Designing an antibody Fv against a NifU C-terminal domain

How can an antibody grip a surface where small polar groups, hydrophobic side chains and glutamates lie side by side? Covering nonpolar atoms is favorable, but polar groups that lose their water need new partners. The target posing this problem is a NIF system FeS cluster assembly NifU C-terminal domain-containing protein from the Patescibacteria group.

Target: MDQYQLTLKEVTDMFESCGCNANVSTPSSSQVVLTIQGPVSICPSSIFEEHVERAKELMQVAYPNISFHVEVVETEL

Starting design: VH: QVQLQQPGAELVKPGASVKLSCKASGYTFVYFGMHWVKQRPGHGLEWIGEIIAYTGYINYNEKIQKKATLTADKSSSTAFMQLSSLTSEDSAVYYCARARTIYGFDVWGAGTTVTVSS VL: DILLTQSPAILSVSPGERVSFSCRASQSVRKLLHWYQQRTNGSPRLLIKYATTSESGIPSRFSGSGSGTDFTLSINSVESEDIANYYCQQDYSDTPTFGSGTKLEIK

Co-folded model of the target and the binder:
């Protein structure tokens, strides 16, 4: 698994611990969007924000000159 | 549509306990944190604690004297806060509020006015 | 605990004026800062979440700005129904805290 795939796996694993799916998309050459979907509100705010910040750091290493955005989609199970 | 229903008032004696209820409707109760907030006349808002029924996570404000015990009944979609060893300092309005993670408290109950008098 | 200092304690303005509410955090809360309106005898009502995002159904005259330690709630043209107390709140730490509030009065 190359470094990009390992980074993606680390990011997705963080949010699966909160019961959420995380997907990375590149809607343009200058933009990376992390979409977090699921019962997001079972995770306390401080823990969730820590995960978002860690994901941002990991993705900035992989994509140093790209805008990084997070989308949160609350869904019920 | 999303609603949190609280009884309007509770009158209790010093030293007693009271159990306040917060009945949720219009959403899936277990998937959101329920928070409790105290407001005394002339004072601001003070966070008491939170419970997340799905995970069993409970967190209390460690900077104040612990008066509260939080529980939840999943089958009735109801959160409870028991206040014990009541004094006049515990006379306040107590709100329950639903949280969306990182987005604050988007739904509030009308509050229960607790009056502690001899 | 993260202290939220709101200033001023009271704002007194005329209808149609622009008003700004200040909230300063004792340490960075990134964007986990929310604004509430509480009218007399009412429950708090979420206005602005995540520092800058308006809650659904909130009039467009309300806006939020800031990140880190310095935050502002603005009303670009005050109306009489805006008479209320306004509170900021952080949930960056595991102990959410509220500011002491700013009361808005209309002359």

Every structure and binding effect here comes from a computational model, not from measurement. Numbering is sequential along each chain; binder residues carry VH or VL, and unprefixed residues are the target's. Each candidate modifies the running best, initially the starting design.

1. What does VH Y31N do in CDR-H1? Prediction: It is expected to hurt badly. The tyrosine rests against target P39, whereas the asparagine variant has no reliably modelled binding position. Losing the ring's packing without a compensating contact is one possible cause.

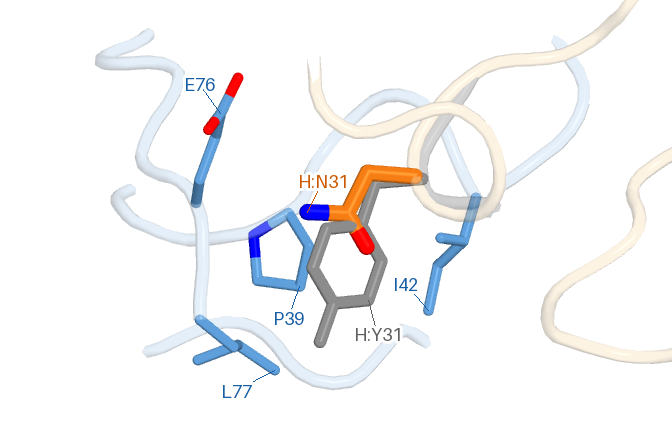
VH Y31N overlaid on the earlier pose, with the old side chain gray, the new one orange, and target P39, I42, E76 and L77 blue. Each close-up shows one of several predicted models, with close polar atoms joined by dashes; the description keeps to bonds found in a majority of the models.

2. How do VH T28K in CDR-H1 and VH T55F in CDR-H2 fare together? Prediction: The pair is predicted to be strongly deleterious. VH T28 lies against E76, and VH T55 grazes I42. The larger replacements may crowd the interface, but the complex is too uncertain to tell.

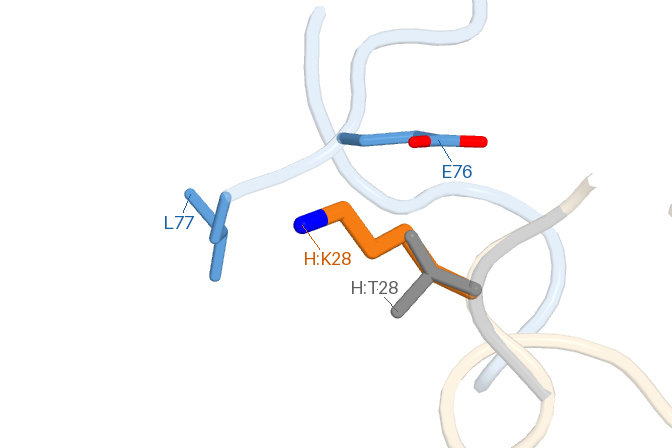
VH T28K overlaid on the earlier pose, near target E76 and L77.

3. What follows from VH Y31S with VL Y92K in CDR-L3? Prediction: Together they are expected to help, and both enter the running best. VH S31 trades the P39 contact for packing against E76 and a hydrogen bond to the L77 backbone. VH T28 gains a backbone hydrogen bond to E76, and VH Y54 reaches L77. VL position 92 only brushes S46 either way, so a better hold on the target's tail seems the likelier explanation, although neither mutation is isolated here.

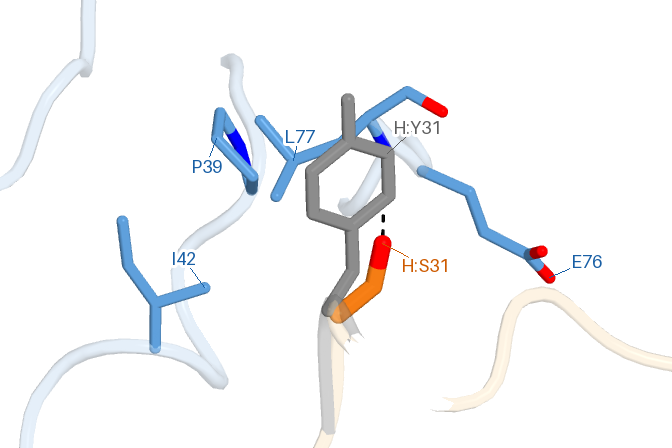
VH Y31S with target P39, I42, E76 and L77.

4. What does VH R100K do in CDR-H3? Prediction: It is predicted to be neutral and is not kept. Arginine forms a salt bridge with E74, while lysine merely skims S41, suggesting that the bridge is dispensable.

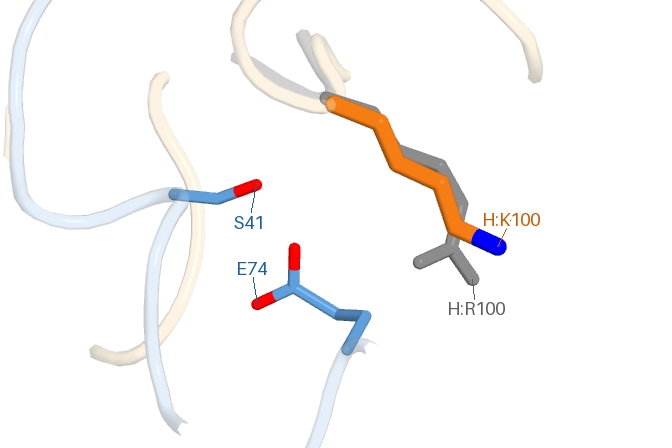
VH R100K with target S41 and E74.

5. How does the neighboring mutation VH T101S fare? Prediction: It is expected to hurt. Threonine hydrogen-bonds to the V40 and C43 backbones and nestles against S41, S45 and F48. Serine keeps only the backbone bond to S41 and touches V40, while VH I102 loses its backbone bond to S45. Threonine's methyl group probably fills space and orients the hydroxyl.

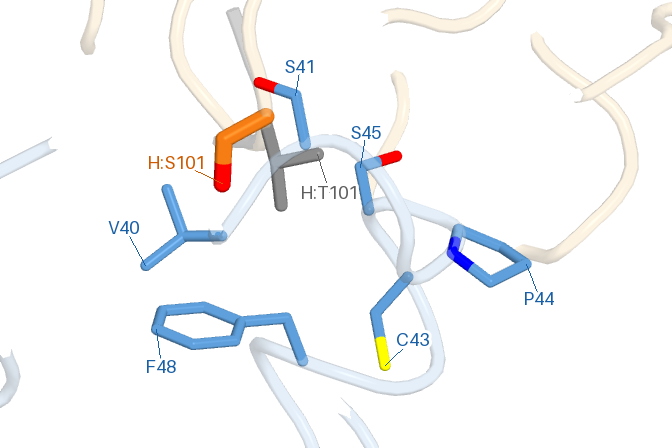
VH T101S with target V40, S41, C43, S45 and F48.

6. What about VH R100Y? Prediction: This mutation is predicted to be deleterious. Tyrosine still meets E74, without a salt bridge. Since lysine gives up that bridge harmlessly, the cost more plausibly comes from the ring disturbing VH T101, which loses its hydrogen bonds to the V40 and C43 backbones.

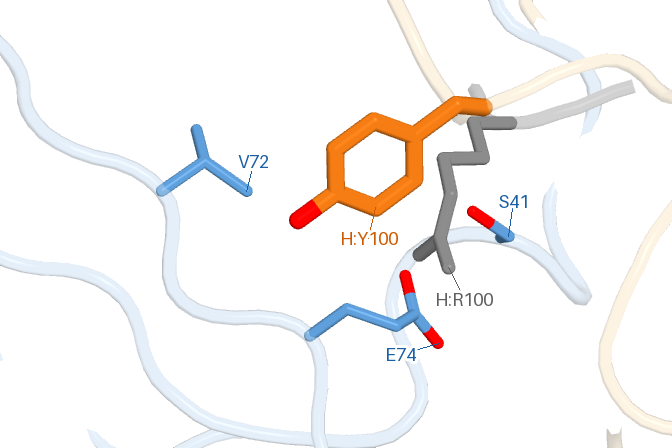
VH R100Y with target S41, V72 and E74.

7. What happens with VH S31K? Prediction: Lysine is expected to hurt. Despite the nearby negative charge of E76, it settles against I42, abandoning serine's contacts with E76 and L77. VH T28 also releases E76, suggesting that the long side chain loosens CDR-H1 from the tail.

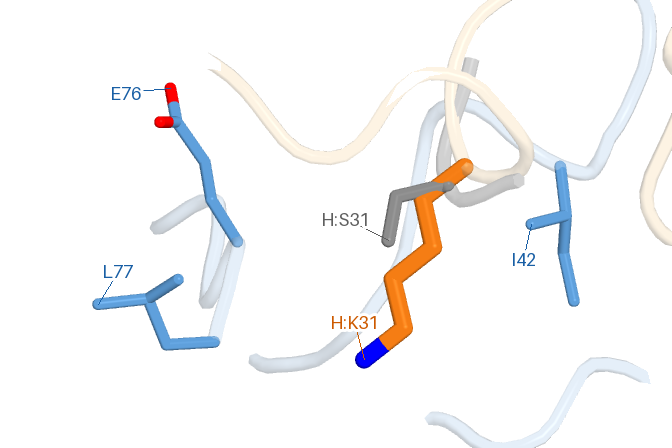
VH S31K with target I42, E76 and L77.

8. What does VL Y50W do in CDR-L2? Prediction: The swap is predicted to be neutral and is left behind. Tyrosine scarcely reaches E49 and tryptophan finds no lasting partner, so little appears to be at stake.

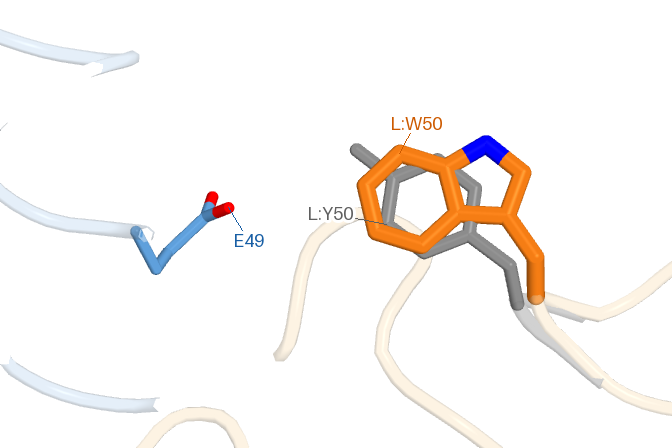
VL Y50W with target E49.

9. How does VL K92W compare with the running best? Prediction: It is expected to make little difference, so lysine stays. Tryptophan spreads over S46, E49 and E50, where lysine only grazes S46. However, VH I52 and VH Y57 lose P44, and VH T101 loses packing against S41. Gains on one chain may offset losses on the other.

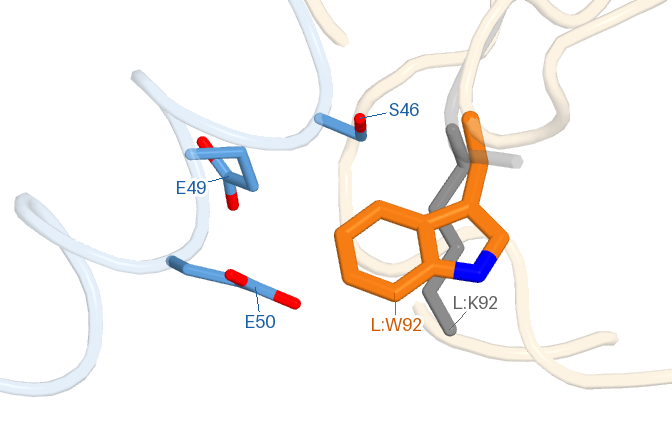
VL K92W with target S46, E49 and E50.

10. What comes of pairing VH R100K with VH T101W? Prediction: This candidate is expected to hurt severely, and the model cannot place it with confidence. Because VH R100K alone is neutral, suspicion falls on tryptophan, which lacks threonine's hydroxyl and is probably too large for its niche by V40, C43 and F48.

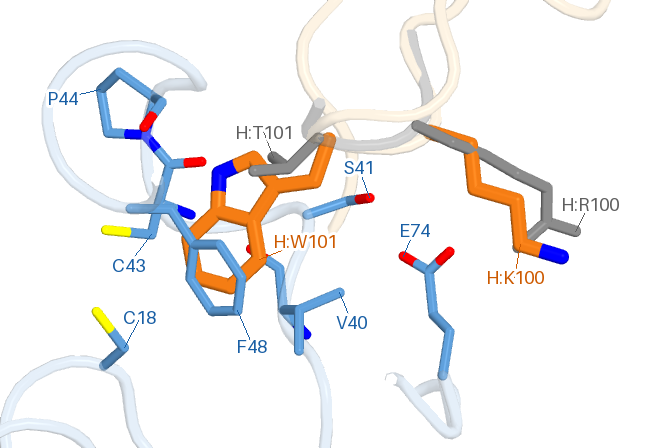
VH T101W and VH R100K overlaid on the earlier pose, near target V40, S41, C43, F48 and E74.

11. What do VH T55P and VL S93E, in CDR-L3, do together? Prediction: They are predicted to be highly deleterious. Proline loses a marginal contact with I42, glutamate brushes S46 as serine does, and VL R30 loses a salt bridge to E53. These modest changes do not explain so large a drop; loop strain or repulsion from the acidic target might contribute.

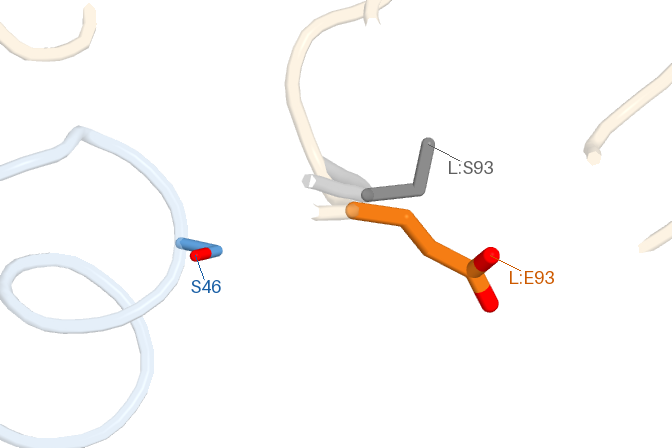
VL S93E with target S46.

12. What is the effect of VH I102P in CDR-H3? Prediction: It is predicted to be beneficial and joins the running best. Isoleucine contacts S45 and F48 and makes a backbone hydrogen bond to S45. Proline, which has no backbone NH, gives up S45 and sits against F48 and V72. The VH R100 salt bridge to E74 also disappears. Hydrophobic fit and a stiffer loop may outweigh these polar losses.

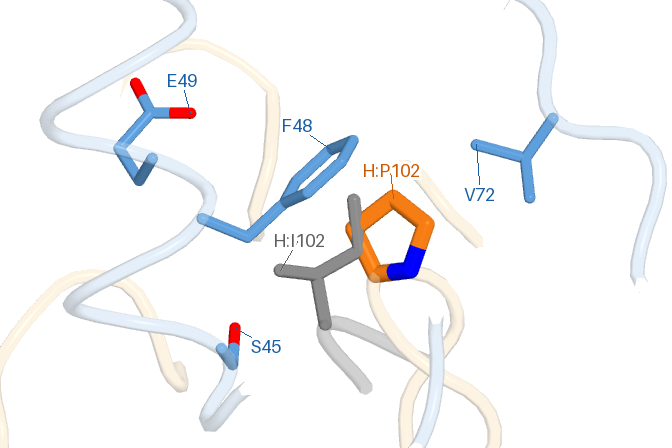
VH I102P with target S45, F48, E49 and V72.

13. How do VH I52S in CDR-H2 and VL S93N fare? Prediction: The combination is expected to hurt greatly, and no dependable complex emerges. VH I52 covers I42 and P44, whereas VL S93 hardly meets S46. Lost hydrophobic packing is a reasonable guess, but the mutations are not separated.

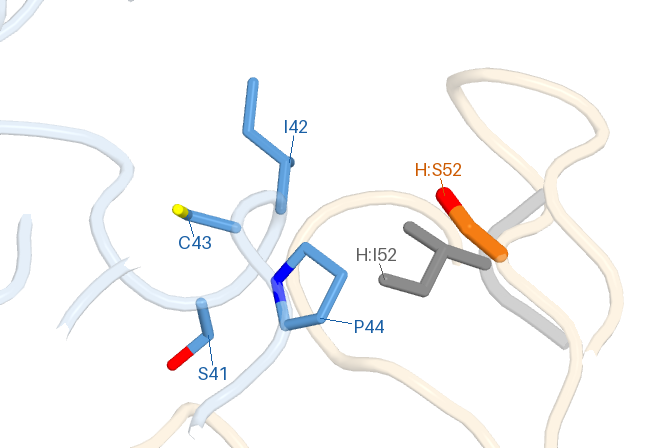
VH I52S overlaid on the earlier pose, near target S41, I42, C43 and P44.

14. What about VH F32R in CDR-H1 with VL D91E in CDR-L3? Prediction: They are predicted to be strongly deleterious. Arginine forms a salt bridge with E74 but loses phenylalanine's packing against E74 and E76, and VH T28 and VH S31 also lose contacts with E76. VL E91 still hydrogen-bonds to S45, though no longer through its backbone. The new charge pair apparently cannot repay these losses, and either mutation could be responsible.

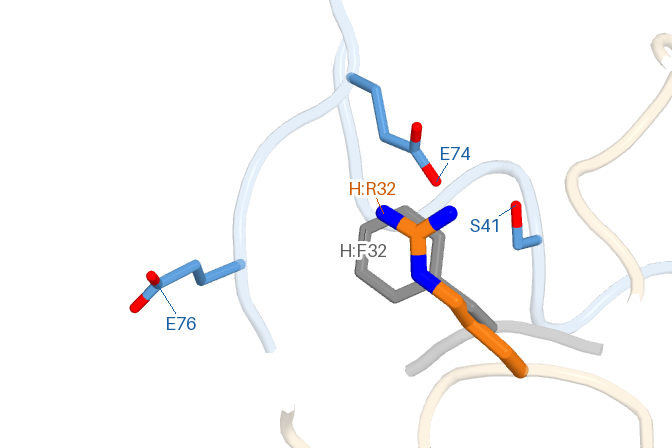
VH F32R with target S41, E74 and E76.

15. What does VL L32M do in CDR-L1? Prediction: It is expected to help and is carried forward. Leucine contacts E49, while methionine spans S45 and E49. Its flexible, unbranched chain probably follows the helix surface more closely.

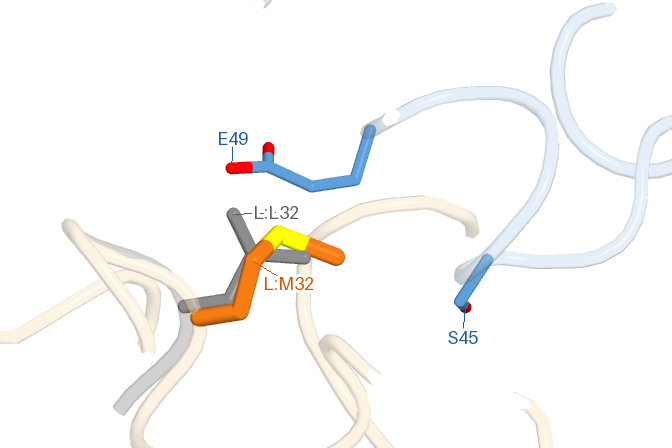
VL L32M with target S45 and E49.

16. What results from VH F32Y with VL M32R? Prediction: The pair is expected to hurt considerably. Tyrosine keeps the ring's contacts and adds a hydrogen bond to E76, while arginine hydrogen-bonds to S45 and forms a salt bridge with E49. Further salt bridges appear elsewhere, yet VH T101 loses V40 and VH Y103 loses V72. The contacts do not readily explain the drop; lost packing and the cost of dehydrating polar groups may outweigh the new bonds.

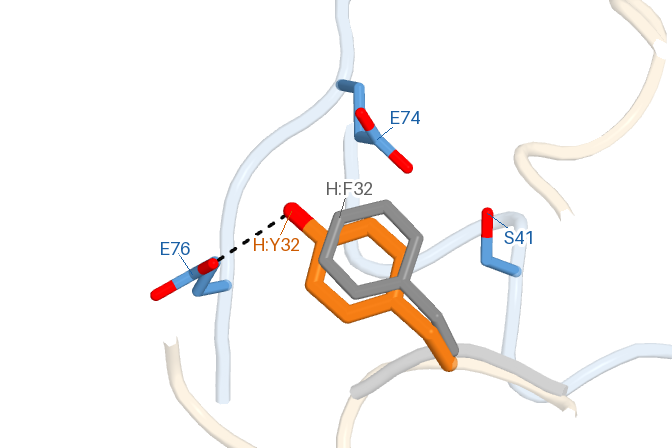
VH F32Y with target S41, E74 and E76.

17. What happens when VH S31Y restores the starting residue? Prediction: The reversal is predicted to be deleterious. Tyrosine lies against I42, E76 and L77 but lacks serine's bond to the L77 backbone, and VH T28 and VH F32 lose contacts with E76. This isolates serine's advantage in the present background, probably a closer fit to the tail.

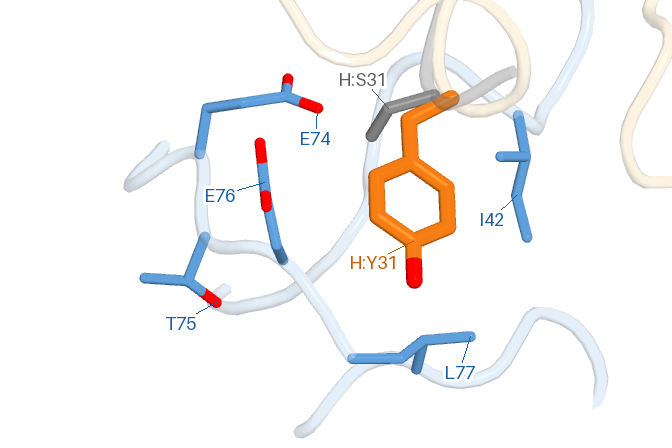
VH S31Y with target I42, E74, E76 and L77.

The best design overall is candidate 15, which carries VH Y31S, VH I102P, VL L32M and VL Y92K. It is predicted to bind far better than the start, with a confidently modelled interface.

Final design: VH: QVQLQQPGAELVKPGASVKLSCKASGYTFVSFGMHWVKQRPGHGLEWIGEIIAYTGYINYNEKIQKKATLTADKSSSTAFMQLSSLTSEDSAVYYCARARTPYGFDVWGAGTTVTVSS VL: DILLTQSPAILSVSPGERVSFSCRASQSVRKMLHWYQQRTNGSPRLLIKYATTSESGIPSRFSGSGSGTDFTLSINSVESEDIANYYCQQDKSDTPTFGSGTKLEIK

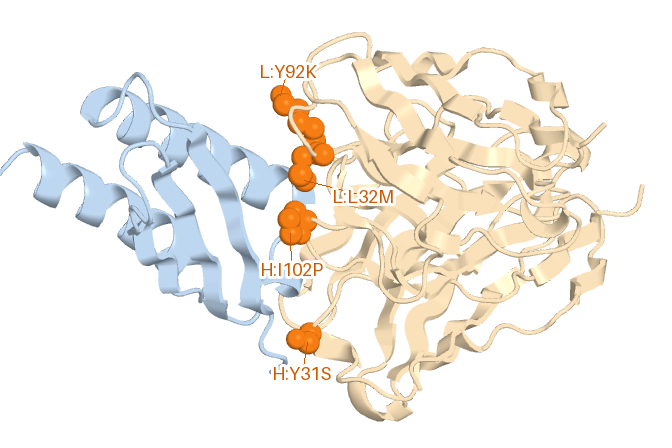
The final complex, with the target pale blue, the binder pale orange and side chains that differ from the start as orange spheres.

What does this target want from a binder? In CDR-H3, the predictions favor threonine at VH 101, hydrogen-bonded to S41 and the C43 backbone, and proline at VH 102, against F48 and V72. At the target's tail they favor a small hydroxyl side chain, serine, at VH 31, and along S45 and E49 a flexible, nonpolar methionine at VL 32. VH T28, aromatic VH F32, hydrophobic VH I52 and VL D91 also carry the modelled interface and look worth preserving, although they are changed only in pairs. VL 50 and VL 92 tolerate tryptophan, and VH 100 accepts lysine.

The predictions argue against shrinking or enlarging VH 101, against tyrosine at VH 100, and against asparagine, lysine or tyrosine at VH 31. Despite the site's glutamates, they favor close packing and well-placed hydrogen bonds to the target backbone over extra salt bridges gained at the expense of fit.